# Tuning a helical minibinder against an ATP-dependent zinc protease

Target (an ATP-dependent zinc protease, possibly just one domain): MTQSNTLGWYEWVSLPELGLPAIKAKVDTGARTSCLHTYRVEPFNRDGEPWIRFHVHPLQHNSDTSICCEAKVKEQRQVRDSGGHTTLRYVIETTISLGTLLHQVEITLTARDDMQFRMLLGRTSIPRGCVVDPHRSRLMSGKPASKKKSKKAES

Starting binder (66 residues): QDDEDEDEEEWEEYYEVIIRLQRMMREILKAAKKSKNPEDYKILKKILYIARIILFKEFIQLMRQQ

Modelled complex:
């Protein structure tokens, strides 16, 4: 039995340093670096260092909830989109919390407005020893404990 | 796939509470940074980071139980 090291094809994750309590992240093993859909991106300086302020809609079917995030810019990176165009994207480094996982990851910020999932998990965000089950979801982020057959609880 | 989506509408009220709590945490940390005791800032920053991790894990579990 694998030790809760299996990711479903999407998971609920937290980004505590960004103040994001929960966001659905689709696992994208075709991408090296994770991606976060953002809007109203505003670079600024803090104590002589480059920072970026941006906004996220963490709920996929509700645009009324918005989180304002700030992060130190790690770098800007050229990224090819699906149309073959290269764009310069901000890269941040932040902590991801996912089930029992808690580790630093790189995330590129994108302003694409047609993303179904607001976050994609790339390979560098998936620790060595984890596997992905393409047929199930929320394996590591958990399922409600009391949803089914809990009324017949014998243990 | 959207047919499997959870009832995100119920999340909105709890999310708003979490947003308010995080705003309060930021104000506390800001005040500690300006305080006469810089050790307060270091300790509080560490405590709030750990608390945020725990809070977010429990928030996901709470919303998952509905």
């Amino acid at each position: 039995m694998t030790q809760s090291n299996t990711l479903g094809w999407y998971e609920w994750v937290s980004l505590p340093e960004l103040g994001l309590p929960a966001i659905k992240a689709k696992v994208d093993t075709g991408a090296r670096t994770s991606c976060l859909h953002t809007y109203r991106v505003e670079p600024f300086n803090r104590d002589g260092e480059p920072w970026i302020r941006f906004h996220v809609h963490p709920l996929q079917h509700n645009s009324d909830t918005s989180i304002c995030c700030e992060a130190k810019v790690k770098e800007q990176r050229q990224v090819r989109d699906s149309g073959g165009h290269t764009t310069l994207r901000y890269v941040i480094e932040t902590t991801i919390s996912l089930g029992t996982l808690l580790h630093q990851v790189e995330i590129t910020l994108t302003a694409r407005d047609d993303m179904q999932f607001r976050m994609l998990l790339g390979r560098t965000s998936i620790p060595r020893g984890c596997v992905v089950d393409p047929h199930r979801s929320r394996l590591m982020s958990g399922k409600p404990a009391s949803k089914k057959k809990s009324k017949k609880a014998e243990s | 796939q959207d047919d499997e989506d959870e009832d995100e509408e119920e999340w909105e009220e709890y999310y708003e509470v979490i947003i308010r709590l995080q705003r309060m945490m930021r104000e506390i940390l800001k005040a500690a940074k300006k305080s006469k005791n810089p050790e307060d800032y270091k300790i509080l920053k560490k405590i709030l980071y750990i608390a945020r991790i725990i809070l977010f894990k429990e928030f996901i579990q709470l919303m998952r139980q509905q």

The binder's two helices began against a surface that included the target's Trp12, its Pro16 to Ala22 stretch, and its Pro58, Leu59 and Ile67. Structures and binding effects here are a model's plausible guesses, not measurements. Residues belong to the binder unless assigned to the target.

## Lys33Glu, Arg52Thr, Phe56His

With glutamate in place of Lys33, threonine in place of Arg52 and histidine in place of Phe56, predicted binding went up. The binder shifted, and Glu33 formed a salt bridge with target Arg46. On the second helix, Thr52 gave up arginine's backbone hydrogen bond but nestled against target Pro16, Gly19, Leu20 and Pro21. His56 hydrogen-bonded to the target's Pro21 backbone, which phenylalanine's ring cannot do. All three were kept, their individual contributions unknown.

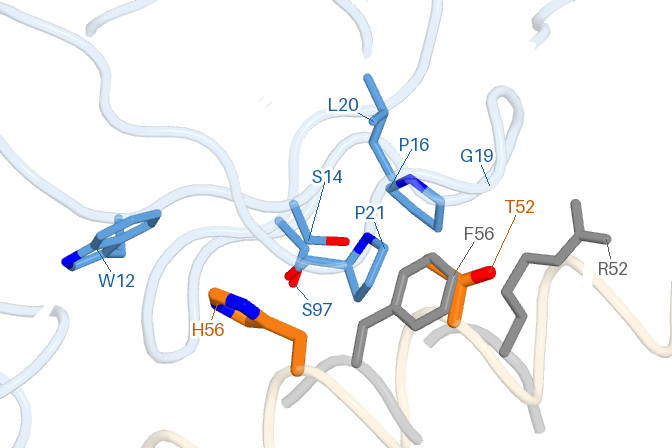
Phe56His and Arg52Thr near target Ser14, Pro16 and Pro21, with old side chains gray, new ones orange and target residues blue. Throughout, dashed lines are the polar contacts of just the one model drawn; a bond that most other predictions lack is treated as absent in the text.

## Glu10Lys, Ile19Val, Gln66Asn

Lysine in place of Glu10, valine in place of Ile19 and asparagine in place of Gln66 were expected to leave the complex about as strong. Positions 10 and 66 had little contact to lose, and the shorter Val19 merely brushed target Thr65 to Ile67. None was kept.

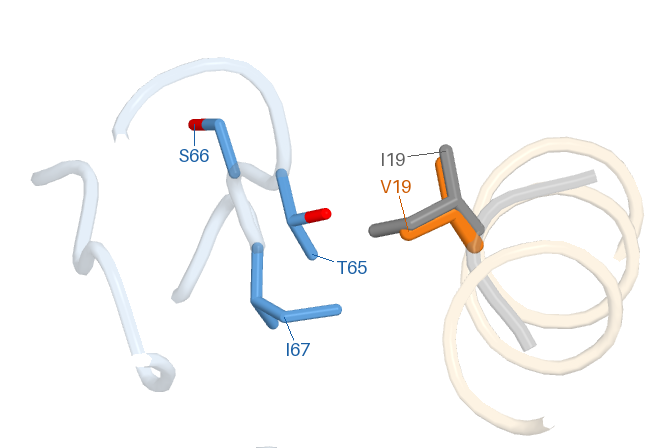
Ile19Val beside target Thr65, Ser66 and Ile67.

## Glu4Ser, Glu33Ile, Lys57Arg

Next to the best design so far, the variant with serine in place of Glu4, isoleucine in place of Glu33 and arginine in place of Lys57 was predicted to bind about equally well. Ser4 lost its grip on target Tyr10 and Lys24, Arg57 found no partner, and the bridge to target Arg46 vanished, suggesting it was dispensable. Nothing was carried forward.

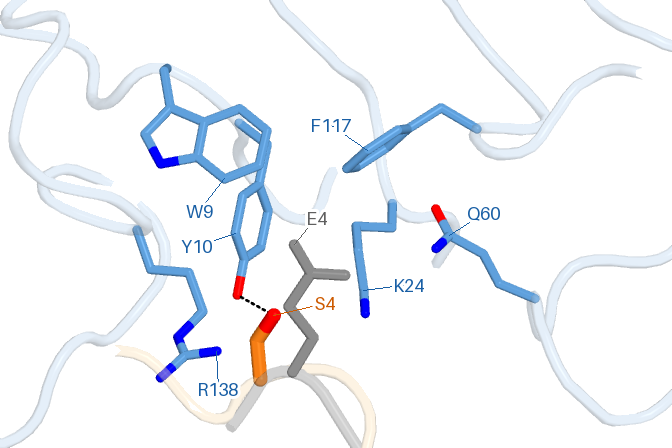
Glu4Ser near target Tyr10 and Lys24.

## Ile19Val, Leu48Gln

For valine in place of Ile19 and glutamine in place of Leu48, the computed verdict was improved binding. Leu48 had only grazed target Pro16, whereas Gln48 lay against target Gly19. Phe59 and Met63 also gained contact with target Trp12. Val19 again touched little and had appeared in a neutral variant, so Gln48 was the likelier contributor, though never tested alone. Both were kept.

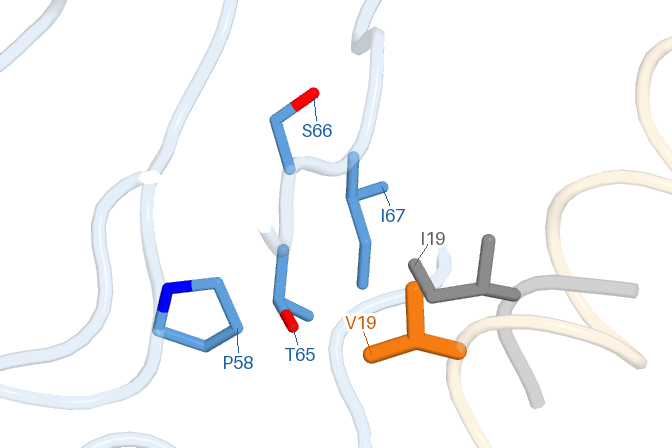
Ile19Val with target Pro58, Thr65, Ser66 and Ile67.

## Glu4Lys, Arg64Tyr

The binder with lysine in place of Glu4 and tyrosine in place of Arg64 was expected to bind less avidly than the best design so far. Lys4 made no lasting contact, and Met63 left target Arg138. Yet Tyr64 hydrogen-bonded to that arginine and met target Gly142 and Lys143, so the contacts did not readily explain the decline.

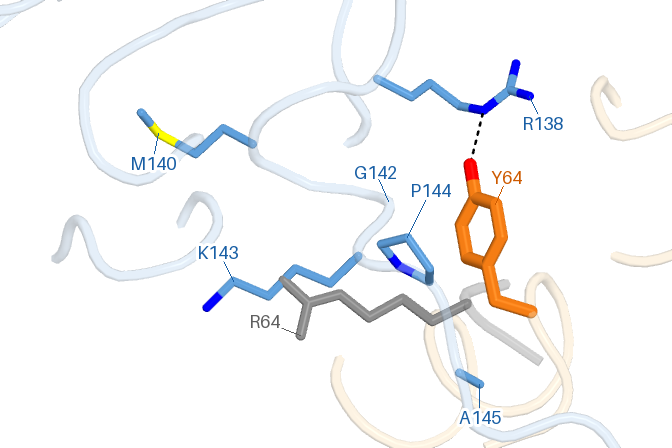
Arg64Tyr near target Arg138, Gly142 and Lys143.

## Tyr15Ala, Phe59Ser

Alanine in place of Tyr15 with serine in place of Phe59 came out far weaker in the prediction. Tyr15, on the first helix, had hydrogen-bonded to the target's Ala22 backbone and covered its Pro58, Leu59 and Ile67. Phe59 had rested on target Trp12 and Ala22. The small replacements reached almost none of this, and the binder moved, probably for lack of nonpolar contact.

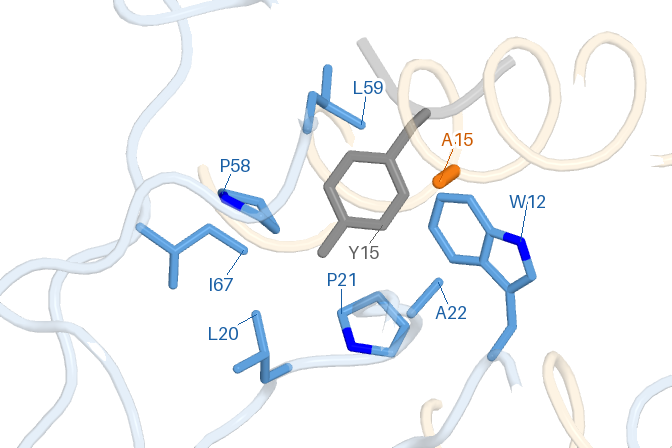
Tyr15Ala among target Ala22, Pro58, Leu59 and Ile67.

## Tyr49Val, Phe59Tyr, Ile60Leu

With valine in place of Tyr49, tyrosine in place of Phe59 and leucine in place of Ile60, predicted binding went down. Val49 still met target Pro16 and Glu17, while Leu60 traded target Ser141 for Pro144. In the shifted complex Tyr59 lost target Trp12 and Ala22, perhaps because its hydroxyl suited that nonpolar spot poorly.

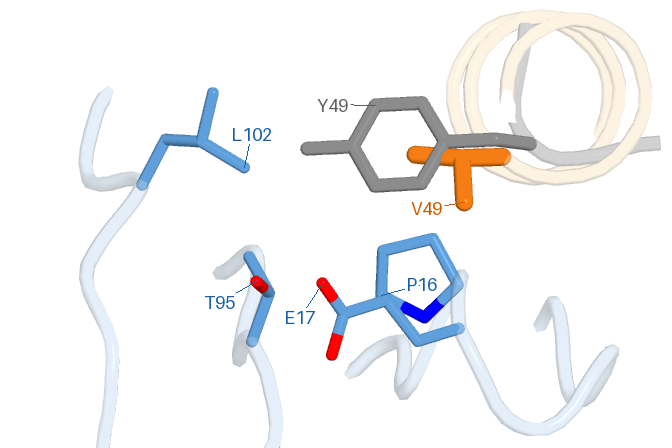
Tyr49Val beside target Pro16 and Glu17.

## Ile18Met, Gln66Trp

Methionine in place of Ile18 and tryptophan in place of Gln66 were expected to strengthen the complex. Met18 stayed on target Pro21, and the terminal Trp66 only skimmed target Pro144, Ala145 and Lys147. The gain may have come from repositioning: Trp11 met target Trp12, while Arg23 and Lys45 hydrogen-bonded to the backbone of target Ser66 and Glu17, respectively. Both replacements were kept.

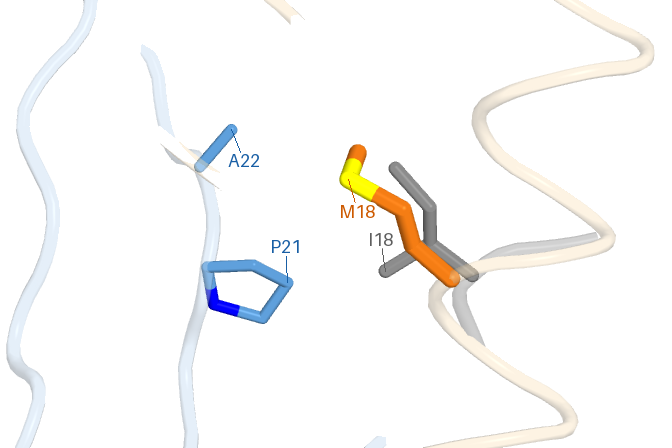
Ile18Met beside target Pro21 and Ala22.

## Lys45His, Lys57His, Trp66Asn

Histidine in place of both Lys45 and Lys57, with asparagine in place of Trp66, was predicted to bind about as well as the best design so far. His45 preserved the hydrogen bond to target Glu17, position 57 stayed unengaged, and Asn66 made only glancing contact. Trp66 therefore seemed inessential, although the variant was not adopted.

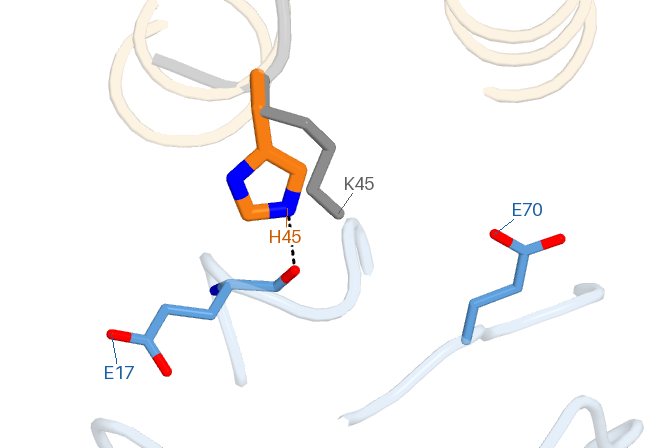
Lys45His with target Glu17 and Glu70.

## Asp3Tyr, Thr52Leu, Arg64Glu

For tyrosine in place of Asp3, leucine in place of Thr52 and glutamate in place of Arg64, the computed verdict was much worse binding. The binder could not be placed reliably, so its new contacts were unknown. Leucine may have crowded threonine's seat between target Pro16 and Pro21, but the other replacements could also have been responsible.

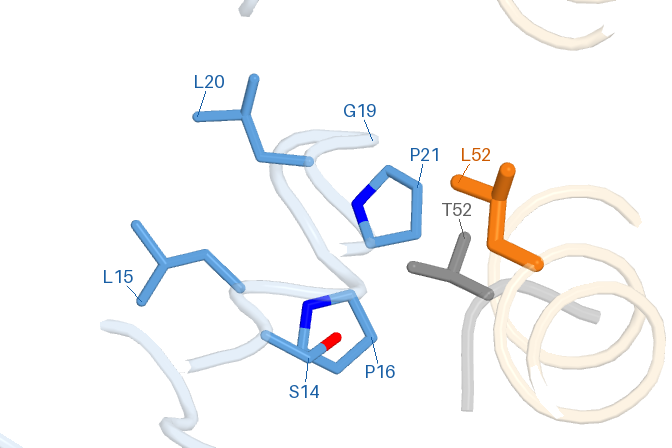
Thr52Leu near target Pro16, Gly19, Leu20 and Pro21.

## Tyr41Trp, Ile60His

With tryptophan in place of Tyr41 and histidine in place of Ile60, the binder was expected to hold less avidly. Trp41 lacked the hydroxyl that presumably made tyrosine's hydrogen bond to target Arg46. The more polar His60 left target Trp12 and Ser141 for Pro144, and Phe59 lost its contacts as the binder moved.

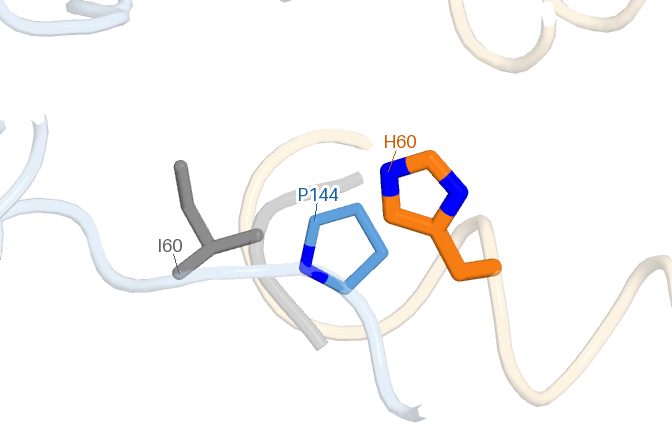
Ile60His near target Pro144, with the old binder laid onto the new pose.

## Tyr15Val, Lys45Tyr, Gln48Tyr

Against the best design so far, valine in place of Tyr15 with tyrosine in place of both Lys45 and Gln48 was modelled as far weaker. The new tyrosines preserved their positions' contacts. Val15 still reached the nonpolar patch but could not hydrogen-bond to target Ala22. The binder also shifted, breaking Tyr41's bond to target Arg46, and either loss may have mattered.

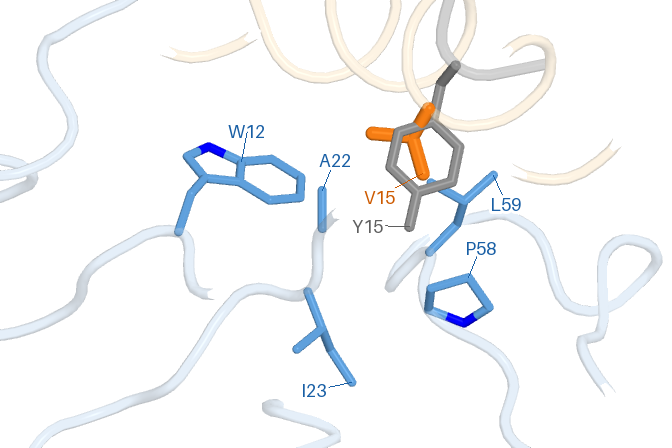
Tyr15Val among target Trp12, Ala22, Pro58 and Leu59.

## Asp7Leu, Phe59Gln

With leucine in place of Asp7 and glutamine in place of Phe59, predicted binding fell steeply. Position 7 had no stable contact either way. Gln59 lost target Trp12 and scarcely reached Ala22, making the swap of an aromatic ring for a polar amide the likelier cause.

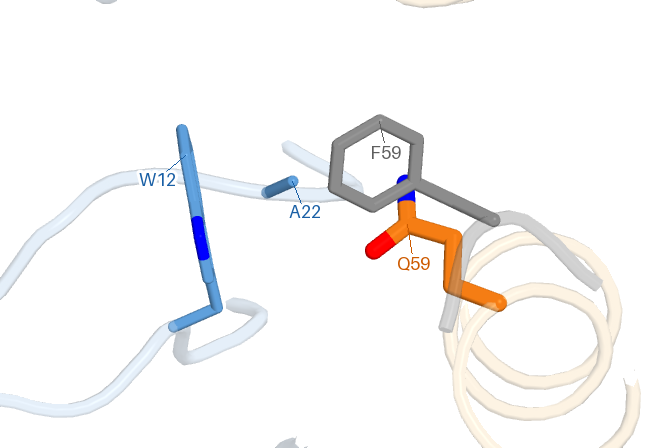
Phe59Gln beside target Trp12 and Ala22.

## Arg26Lys, Tyr49Ala

Lysine in place of Arg26 and alanine in place of Tyr49 were expected to weaken the complex. Lys26 escaped arginine's close approach to the like-charged target Arg53 and hydrogen-bonded to the target's Cys68 backbone, but Gln22 lost its own bond there. Ala49 no longer reached target Thr95, and Gln48 left target Gly19. These losses apparently outweighed the gains.

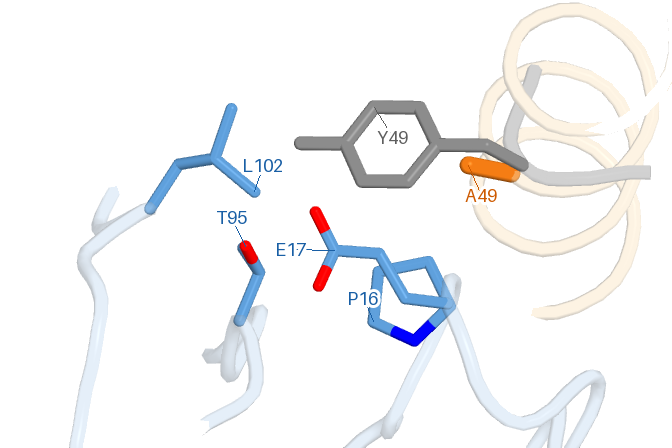
Tyr49Ala with target Pro16, Glu17 and Thr95.

## Leu55Trp, Phe59Leu, Arg64Gln

The variant with tryptophan in place of Leu55, leucine in place of Phe59 and glutamine in place of Arg64 was predicted to bind far worse. Trp55 gained nothing from its bulk, and Gln64 traded target Gly142 for Pro144 as the binder moved. Leu59 lost target Trp12, suggesting that hydrophobicity alone could not substitute for phenylalanine's flat ring.

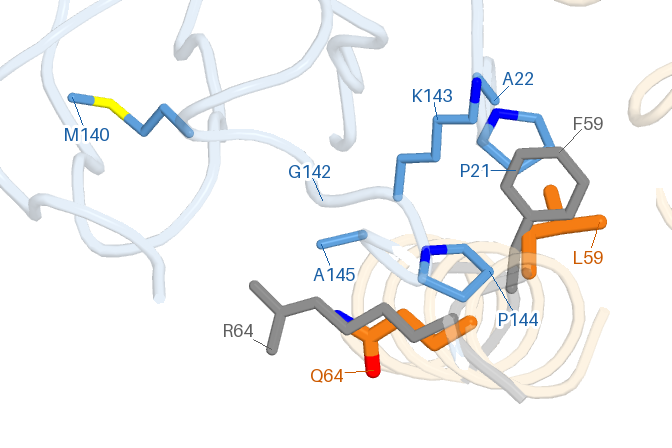
Arg64Gln and Phe59Leu near target Pro21, Ala22, Gly142 and Pro144.

## Tyr15Phe, Lys45Ser, Tyr49Asn

For phenylalanine in place of Tyr15, serine in place of Lys45 and asparagine in place of Tyr49, the computed verdict was sharply worsened binding. Phe15 retained the nonpolar contacts but, without a hydroxyl, lost the bond to target Ala22. Ser45 and Asn49 both lost target Glu17, and Asn49 also lost target Thr95. The damage may have been cumulative.

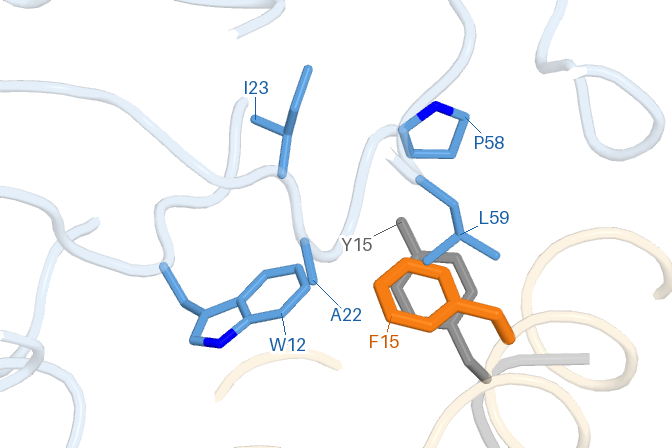
Tyr15Phe among target Trp12, Ala22, Pro58 and Leu59.

## Tyr41Trp, Thr52Phe

The binder with tryptophan in place of Tyr41 and phenylalanine in place of Thr52 was expected to bind much less avidly. Trp41 left target Arg46 for Trp51, Phe52 lost target Leu20, and Phe59 slipped off target Ala22. The drop exceeded that of the earlier Trp41 variant, hinting that a large ring fitted poorly at position 52.

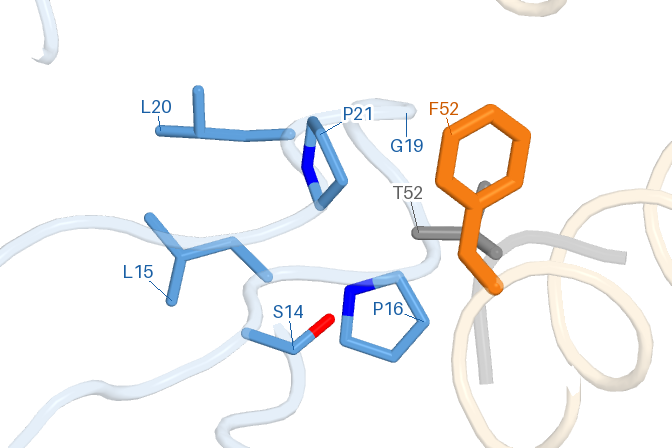
Thr52Phe near target Pro16, Gly19, Leu20 and Pro21.

## Gln48Asn, Phe59Tyr

Asparagine in place of Gln48 with tyrosine in place of Phe59 was modelled as far weaker than the best design so far. The shorter Asn48 hardly reached target Gly19, and Lys45 lost its bond to target Glu17. Tyr59 again disengaged in a shifted complex, consistent with an unwelcome hydroxyl.

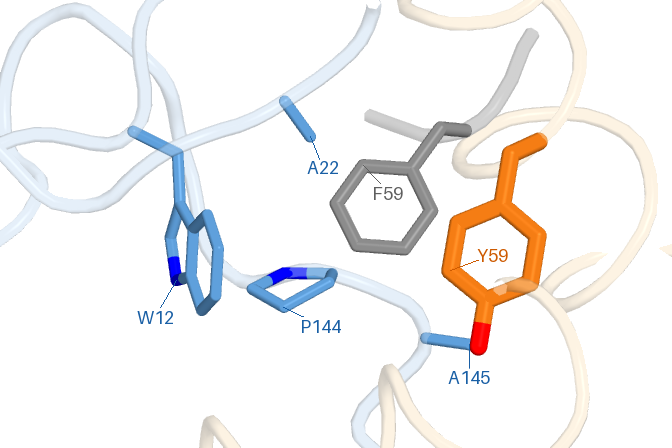
Phe59Tyr with target Trp12 and Ala22.

## The final design and the target's preferences

The best design overall carried Met18, Val19, Glu33, Gln48, Thr52, His56 and Trp66. It was predicted to bind far better than the start, with a confidently modelled interface.

Final binder: QDDEDEDEEEWEEYYEVMVRLQRMMREILKAAEKSKNPEDYKILKKIQYIATIILHKEFIQLMRQW

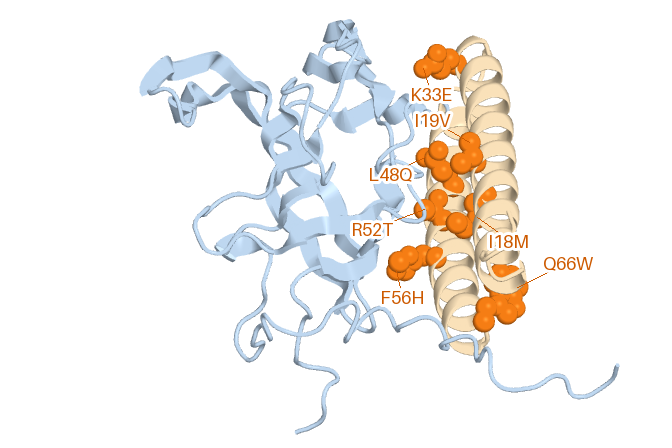
The final complex, with the target pale blue, the binder pale orange and side chains that differ from the start as orange spheres.

The predictions favored two aromatic anchors: phenylalanine at 59 against target Trp12 and Ala22, and tyrosine at 15, combining nonpolar contact with a backbone hydrogen bond. Every variant replacing either fared worse, though always with other replacements present.

Along the target's Pro16 to Pro21 stretch, they favored compact threonine at 52, hydrogen-bonding histidine at 56, and the reach of Gln48 and Tyr49. Tyr41 at target Arg46 and nonpolar Ile60 at target Trp12 also looked worth keeping, while positions 33, 57 and 66 seemed tolerant. The changes to avoid, on these predictions, were added bulk at 52, shorter side chains at 49, loss of the hydroxyl at 15, and a polar or nonaromatic side chain at 59.